# Editing a minibinder against a putative Halorubrum transcriptional regulator

The target, a putative transcriptional regulator from Halorubrum (possibly one domain of it): MTQKTSKRKSDWEQSGAPEINEYEEKRELLHEITQDTRFDLIQTILMHPDQLPSLNEVEYMHPDRSKATLREHLEKLCSLGIVDKLKLPKERQTRDSPKVFYGISDQGRDILSEFGLLDVENTLQYLYENMEKSDKIKRYEDAPRPSRD

The starting binder: MSEIEDYEVVIEEAEPVEQDGKKLYRVPFYVKEKGKENPLIRINLVYPIPAEKLSDIKSIEVDRAKYPDVSDEEFEEMKELVKRIHEKVREKVQ

This is the structural model for those sequences.
């Protein structure tokens, strides 16, 4: 975009250009999502067959982390706009099935793609397909999931 | 597209466990870039593998049709990476 207003050039020198500020915001966001646990959680979401795991499915992939810790990091990713938290409509909920799911947002996929962090996506799903799952996780994989319209 | 030779697979200590009445190994591993100044860890997982599959893991068959948007080259690289992981796990637990 051409800078149609000359005011942007003078503001740029004193307060920084909007383009420079937008770049710094993306760099800071990338830093936040590449923290060890958060990056691992993003990959856990990507490897799920529907790319929409429940918290229990995430916990299975992280045996050294508490459910509370995993939830905290997932909520942070949601607040950053990288992960969407989806609830199954009440009329579709069943006993002993998960009700809340996590998926990478459209914004999250755009950022991951921009920095080349999606290139292992198919490898992750292939690895997950070959992993042993507990009986509980096998049931959860067959459970209903919300639509991602 | 990445070349399989551009990655290093590192296997950490495999832990034998029992799950649902089955013996399996939990194998922490990571895959990182080779030959780069600031290598990125591309994969970091704990891989649960049934003990009885270790001797036969090279025969894992994945339906090619499940990955219609993956090139033949990328699919073979995926299979080779899994094969490398499984071979290194076998070496570690034998």

All structures and binding effects here are computed predictions, not experimental findings.

## 1. L45I and P48E

On the binder's fourth strand, L45 touched target M47, while P48 met target Y60, M131 and E132 and shared a backbone hydrogen bond with E132. Together, the edits were predicted to be highly detrimental to binding. I45 faced target L127 and M131. E48 hydrogen-bonded to target Y60 but lost E132, perhaps repelled by its like charge.

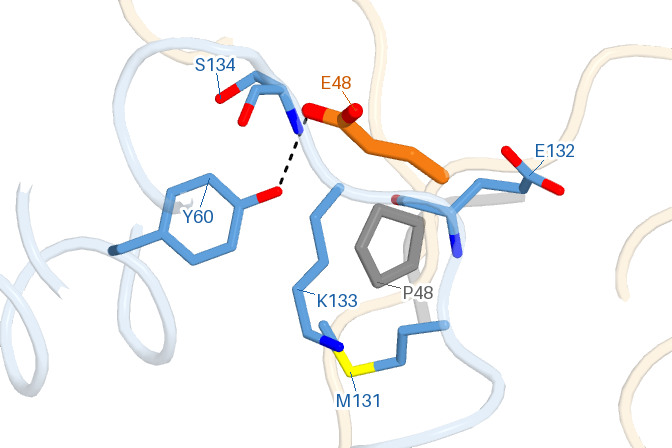
P48E near target Y60, M131 and E132, with the old side chain gray, the new one orange and target residues blue. Dashes in these pictures mark polar contacts in a single prediction; the discussion ignores those that don't recur across predictions.

## 2. V46W and M78R

V46, on the same strand, touched target P63, and M78, in the second helix, lay against target N122, T123 and Y126. The predicted outcome was a gain of affinity, making this variant the baseline. W46 kept P63, while R78 kept Y126 and hydrogen-bonded to the backbone of target D119. Either the larger ring or the new bond could have helped.

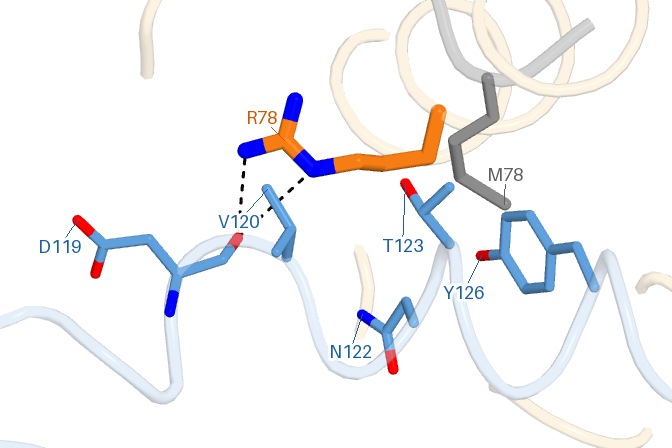
M78R near target D119, N122, T123 and Y126.

## 3. N44S and Y67F

Strand residue N44 grazed target D40 and R65. Loop residue Y67 touched target Q125, Y126 and E129, hydrogen-bonding to the last. In silico, affinity improved, and both edits joined the baseline. The binder shifted: S44 skimmed target M61, F67 settled against target N122, T123 and Y126, and binder R26 gained a salt bridge to target D64. Losing the hydroxyl may have let the ring seat better, though S44 could also have contributed.

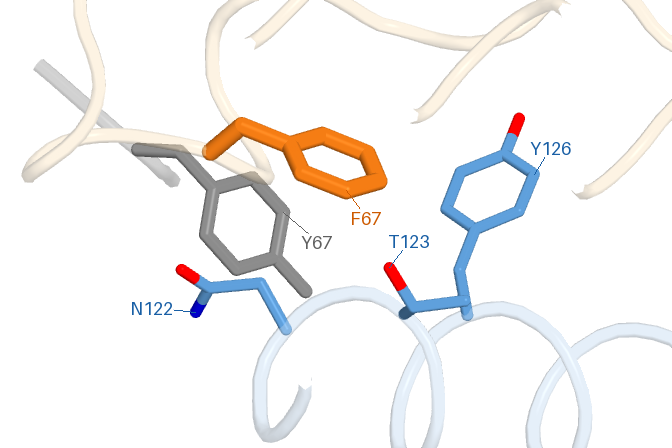
Y67F near target N122, T123 and Y126, with the old binder laid onto the new pose.

## 4. L40I and W46Y

L40, on the fourth strand, touched target V120 and hydrogen-bonded through its backbone to target Q43. W46 now spanned target Y60, M61, P63 and M131, with a backbone bond to E132. With these edits, affinity would probably stay put, so the baseline stood. I40 preserved leucine's contacts and Y46 most of tryptophan's, suggesting that either aromatic ring suited this patch.

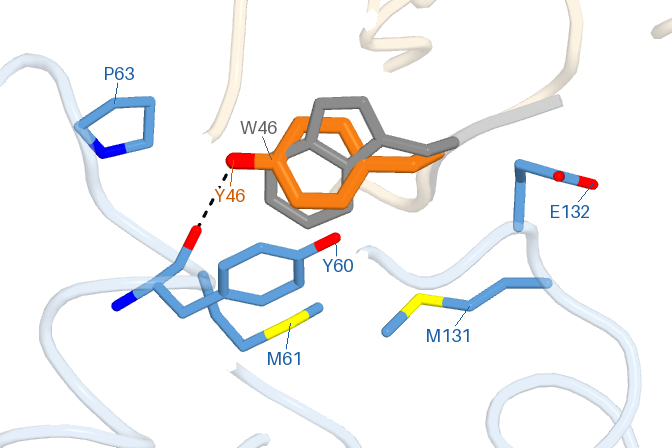
W46Y near target Y60, M61, P63, M131 and E132.

## 5. I60A and R78M

The binder's loop residue I60 brushed target Y126 and N130, and R78 bonded to target D119's backbone. Predicted affinity stood about level with the baseline, which was retained. A60 made no lasting contact, and M78 returned to target N122, T123 and Y126. Arginine thus looked dispensable, hinting that W46 drove the gain in variant 2.

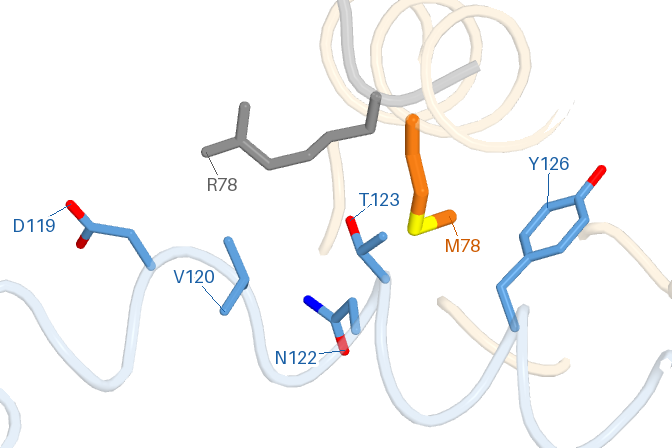
R78M near target D119, N122, T123 and Y126.

## 6. V82I and H86R

In the second helix, V82 touched target Y126 and L127, and H86 touched L127. The computed verdict was essentially unchanged binding, and neither edit was kept. Both residues left L127: I82 met target T123 and Y126, and R86 hydrogen-bonded to Y126. The new contacts may have offset the lost ones.

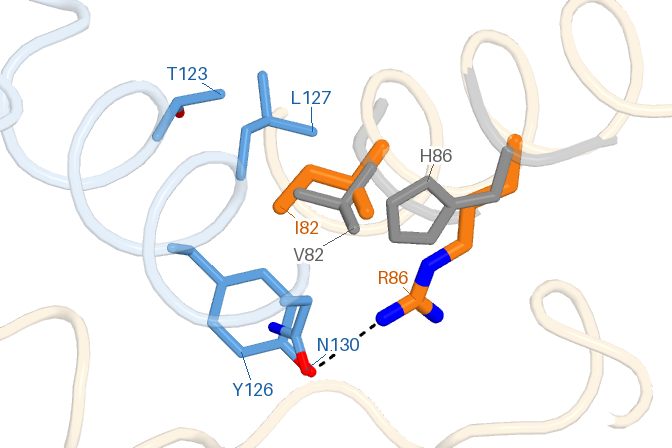
V82I and H86R near target T123, Y126, L127 and N130.

## 7. W46R and L81I

W46 covered the target patch around Y60 and M131, while helix residue L81 had no stable target contact. The pair was likely very detrimental to binding, according to the prediction. The pose moved, and I81 only grazed the target. R46 formed a salt bridge with target D64 but sat near the positive R65, probably a poor trade for broad aromatic packing.

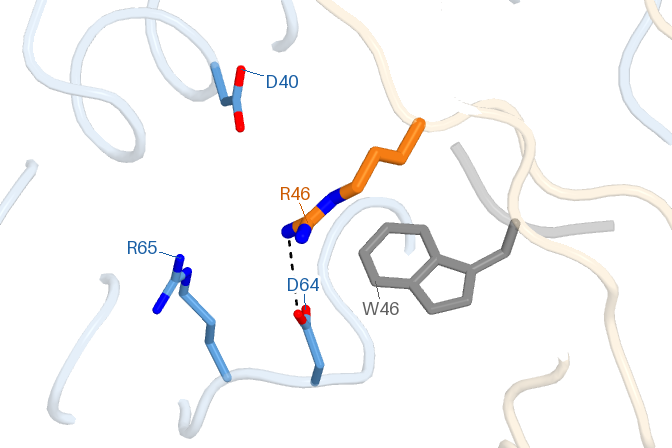
W46R near target D40, D64 and R65, with the old binder laid onto the new pose.

## 8. E61S and R78M

The binder's loop residue E61 skimmed target Y126, and R78 reached target D119's backbone. The prediction was a large loss of affinity. S61 had no lasting contact, and M78 sat as in variant 5. Since R78M was tolerated there, suspicion fell on E61S or the combination, though the contacts did not explain the drop.

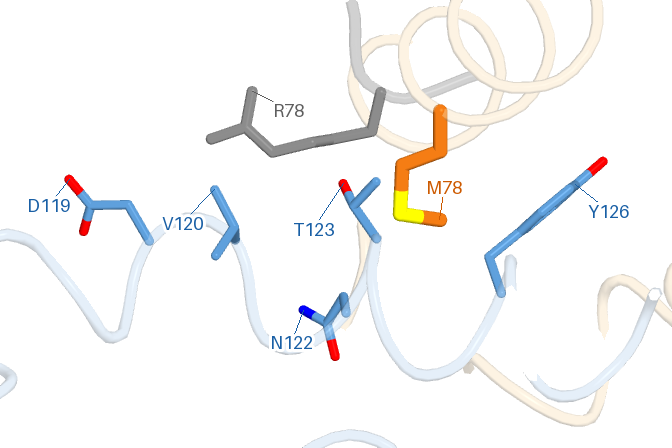
R78M beside target D119, N122, T123 and Y126.

## 9. L45Y and L81T

L45 now rested against target L127 and M131, while L81 made no regular target contact. In silico, affinity declined sharply. The binder could not be placed reliably, so its new contacts were unknown. Tyrosine may have crowded the interface, or polar threonine may have unsettled the binder's helix.

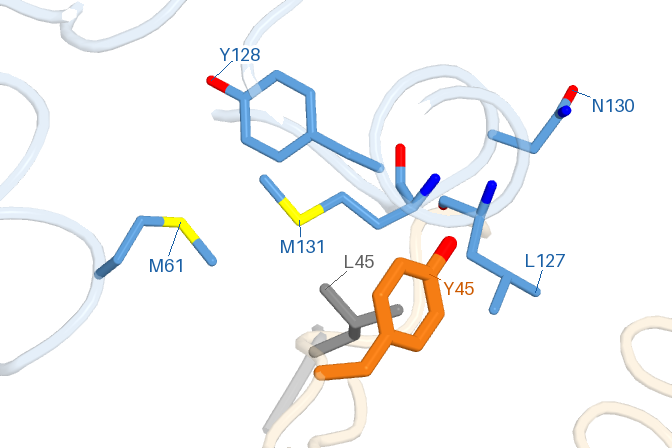
L45Y near target M61, L127 and M131, with the variant laid onto the earlier design's pose.

## 10. L24V and I57M

L24, on the third strand, touched target E132, and I57, in the first helix, brushed target N130. With these edits, affinity was expected to fall steeply. V24 still met E132, and M57 leaned on N130. Those contacts offered no explanation, but elsewhere binder R26 lost its salt bridge to target D64.

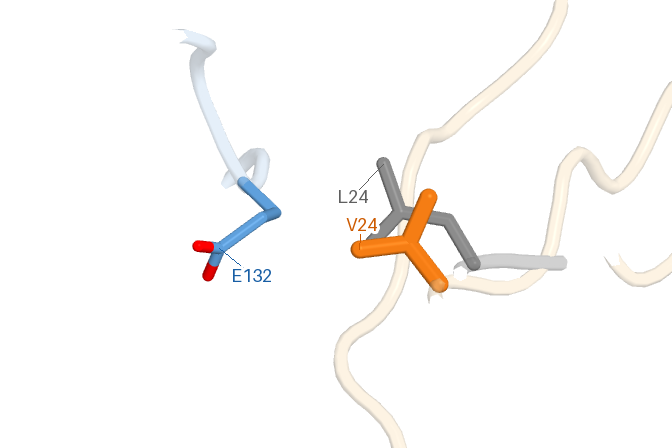
L24V near target E132.

## 11. Q19F and L40Y

Q19, on the second strand, hydrogen-bonded to target Y60, and L40 engaged target Q43 and V120. Modelled affinity stood far below the baseline. In a shifted pose, F19 touched target E59 and Y60 without the hydrogen bond, while Y40 merely grazed target G116 and L117. The tyrosine may have been too bulky for leucine's place.

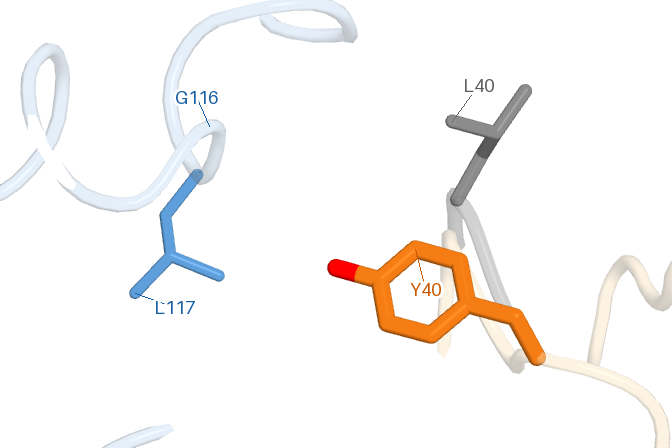
L40Y near target G116 and L117, with the old binder laid onto the new pose.

## 12. L45Y and P68E

L45 lay against target L127 and M131, and loop residue P68 skimmed target N122. The predicted verdict was greatly reduced binding. E68 made no lasting contact, and Y45 met target M61 and H62 instead of leucine's partners. Both L45Y variants fared badly, suggesting a poor fit for the ring, although neither tested it alone.

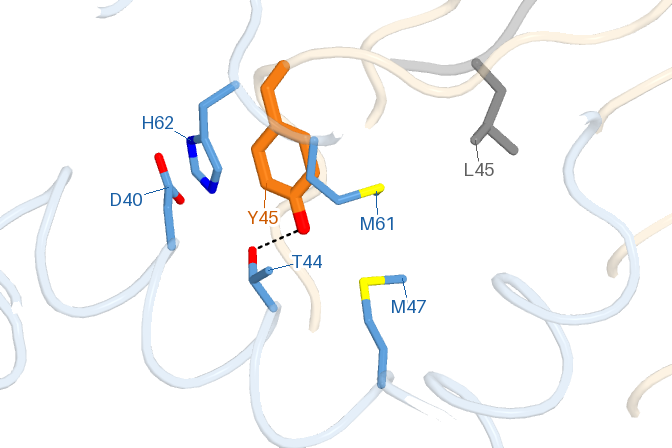
L45Y near target M47, M61 and H62, with the old binder laid onto the new pose.

## 13. D20W and R26F

Loop residue D20 hydrogen-bonded to target S134 and touched K136. R26, on the third strand, touched target P63 and paired with D64. The edits were predicted to be detrimental to binding. W20 spread over target Y60 and E132 through S134, and F26 kept P63. The added packing apparently did not repay the lost hydrogen bond and salt bridge.

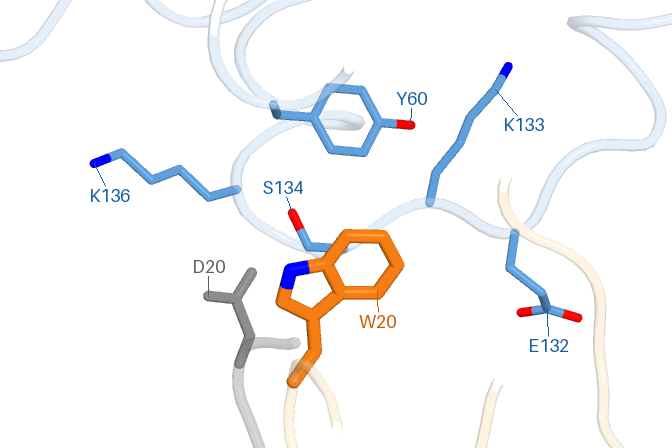
D20W near target Y60, E132, S134 and K136.

## 14. R26M and R42S

R26 paired with target D64. R42, on the fourth strand, formed salt bridges with target D36 and D40, lay against F39 and bonded to Q43. The predicted outcome was a large affinity loss. The pose shifted, M26 lost contact and S42 only brushed the target. Removing both positive charges probably left these acidic patches without partners.

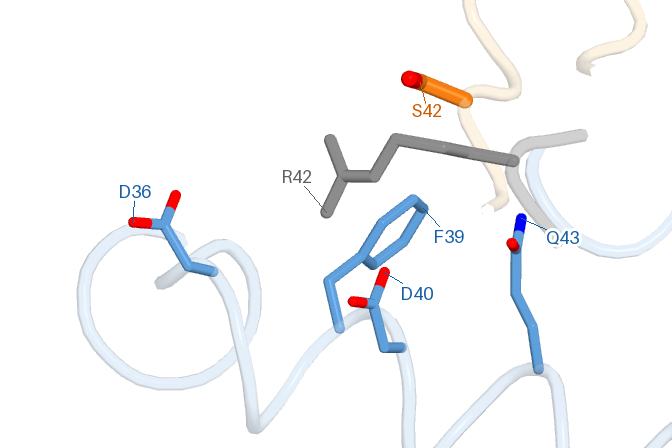
R42S near target D36, F39, D40 and Q43.

## 15. L40D and F67W

L40 touched target V120, and F67 sat against target N122, T123 and Y126. In silico, affinity dropped far below the baseline. The new aspartate kept the backbone bond to target Q43 but lost V120, a nonpolar neighbor ill suited to a charge. W67 traded target T123 for Q125, so its bulk may also have mattered.

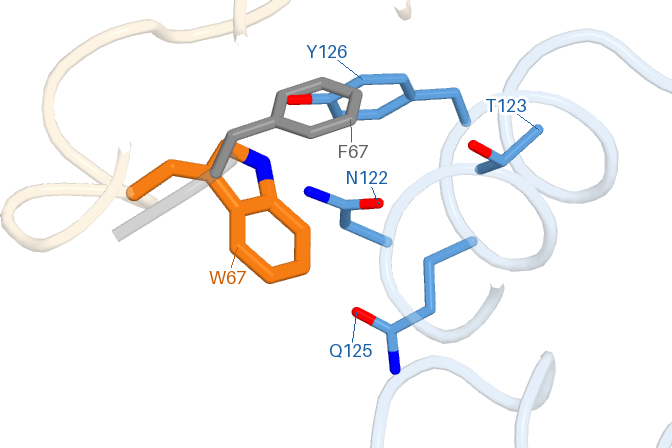
F67W near target N122, T123, Q125 and Y126.

## 16. D20F and I41Y

D20 engaged target S134 and K136, while I41, on the fourth strand, touched target V120 and L124. With these edits, affinity was expected to decrease greatly. F20 touched only target Y60, and Y41 lost L124. Binder L40's backbone bond to target Q43 also disappeared, suggesting that the larger ring disturbed the strand's seating.

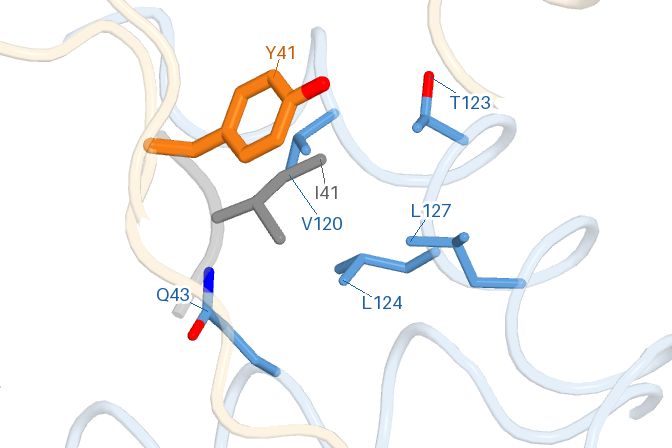
I41Y near target Q43, V120 and L124.

## The resulting design

The best design was variant 3, carrying N44S, V46W, Y67F and M78R: MSEIEDYEVVIEEAEPVEQDGKKLYRVPFYVKEKGKENPLIRISLWYPIPAEKLSDIKSIEVDRAKFPDVSDEEFEERKELVKRIHEKVREKVQ

Its interface was confidently modelled, and it was predicted to bind far better than the start.

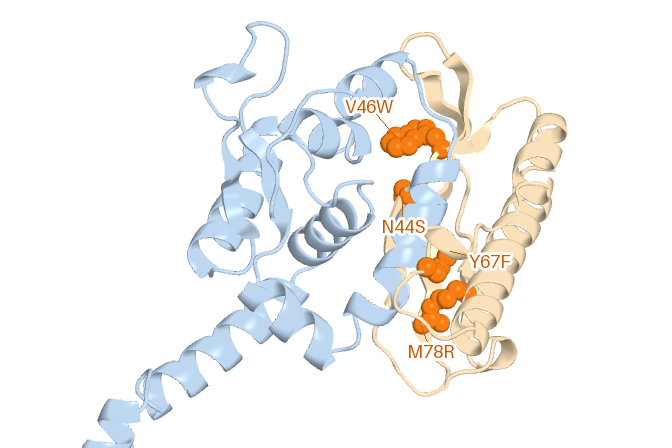
The final complex, with the target pale blue, the binder pale orange and side chains that differ from the start as orange spheres.

## What this target wants

Because edits came in pairs, preferences at single positions remain inferences. The predictions favor aliphatic side chains at binder positions 40, 41, 43 and 45, covering target V120, L124, L127 and M131. They favor tryptophan or tyrosine at binder 46, against target Y60, M61 and M131, and phenylalanine at binder 67, against target N122, T123 and Y126.

Around that packing, they favor polar partners: binder R42 for target D36 and D40, binder R26 for target D64, and binder Q19 and D20 for target Y60 and S134. Binder positions 60, 78, 82 and 86 appear more forgiving.

The predictions argue against tyrosine at binder 40, 41 or 45, charges at 40, 46 or 48, and aromatic replacements for the polar partners. Even residues with little target contact, such as binder E61, deserve caution.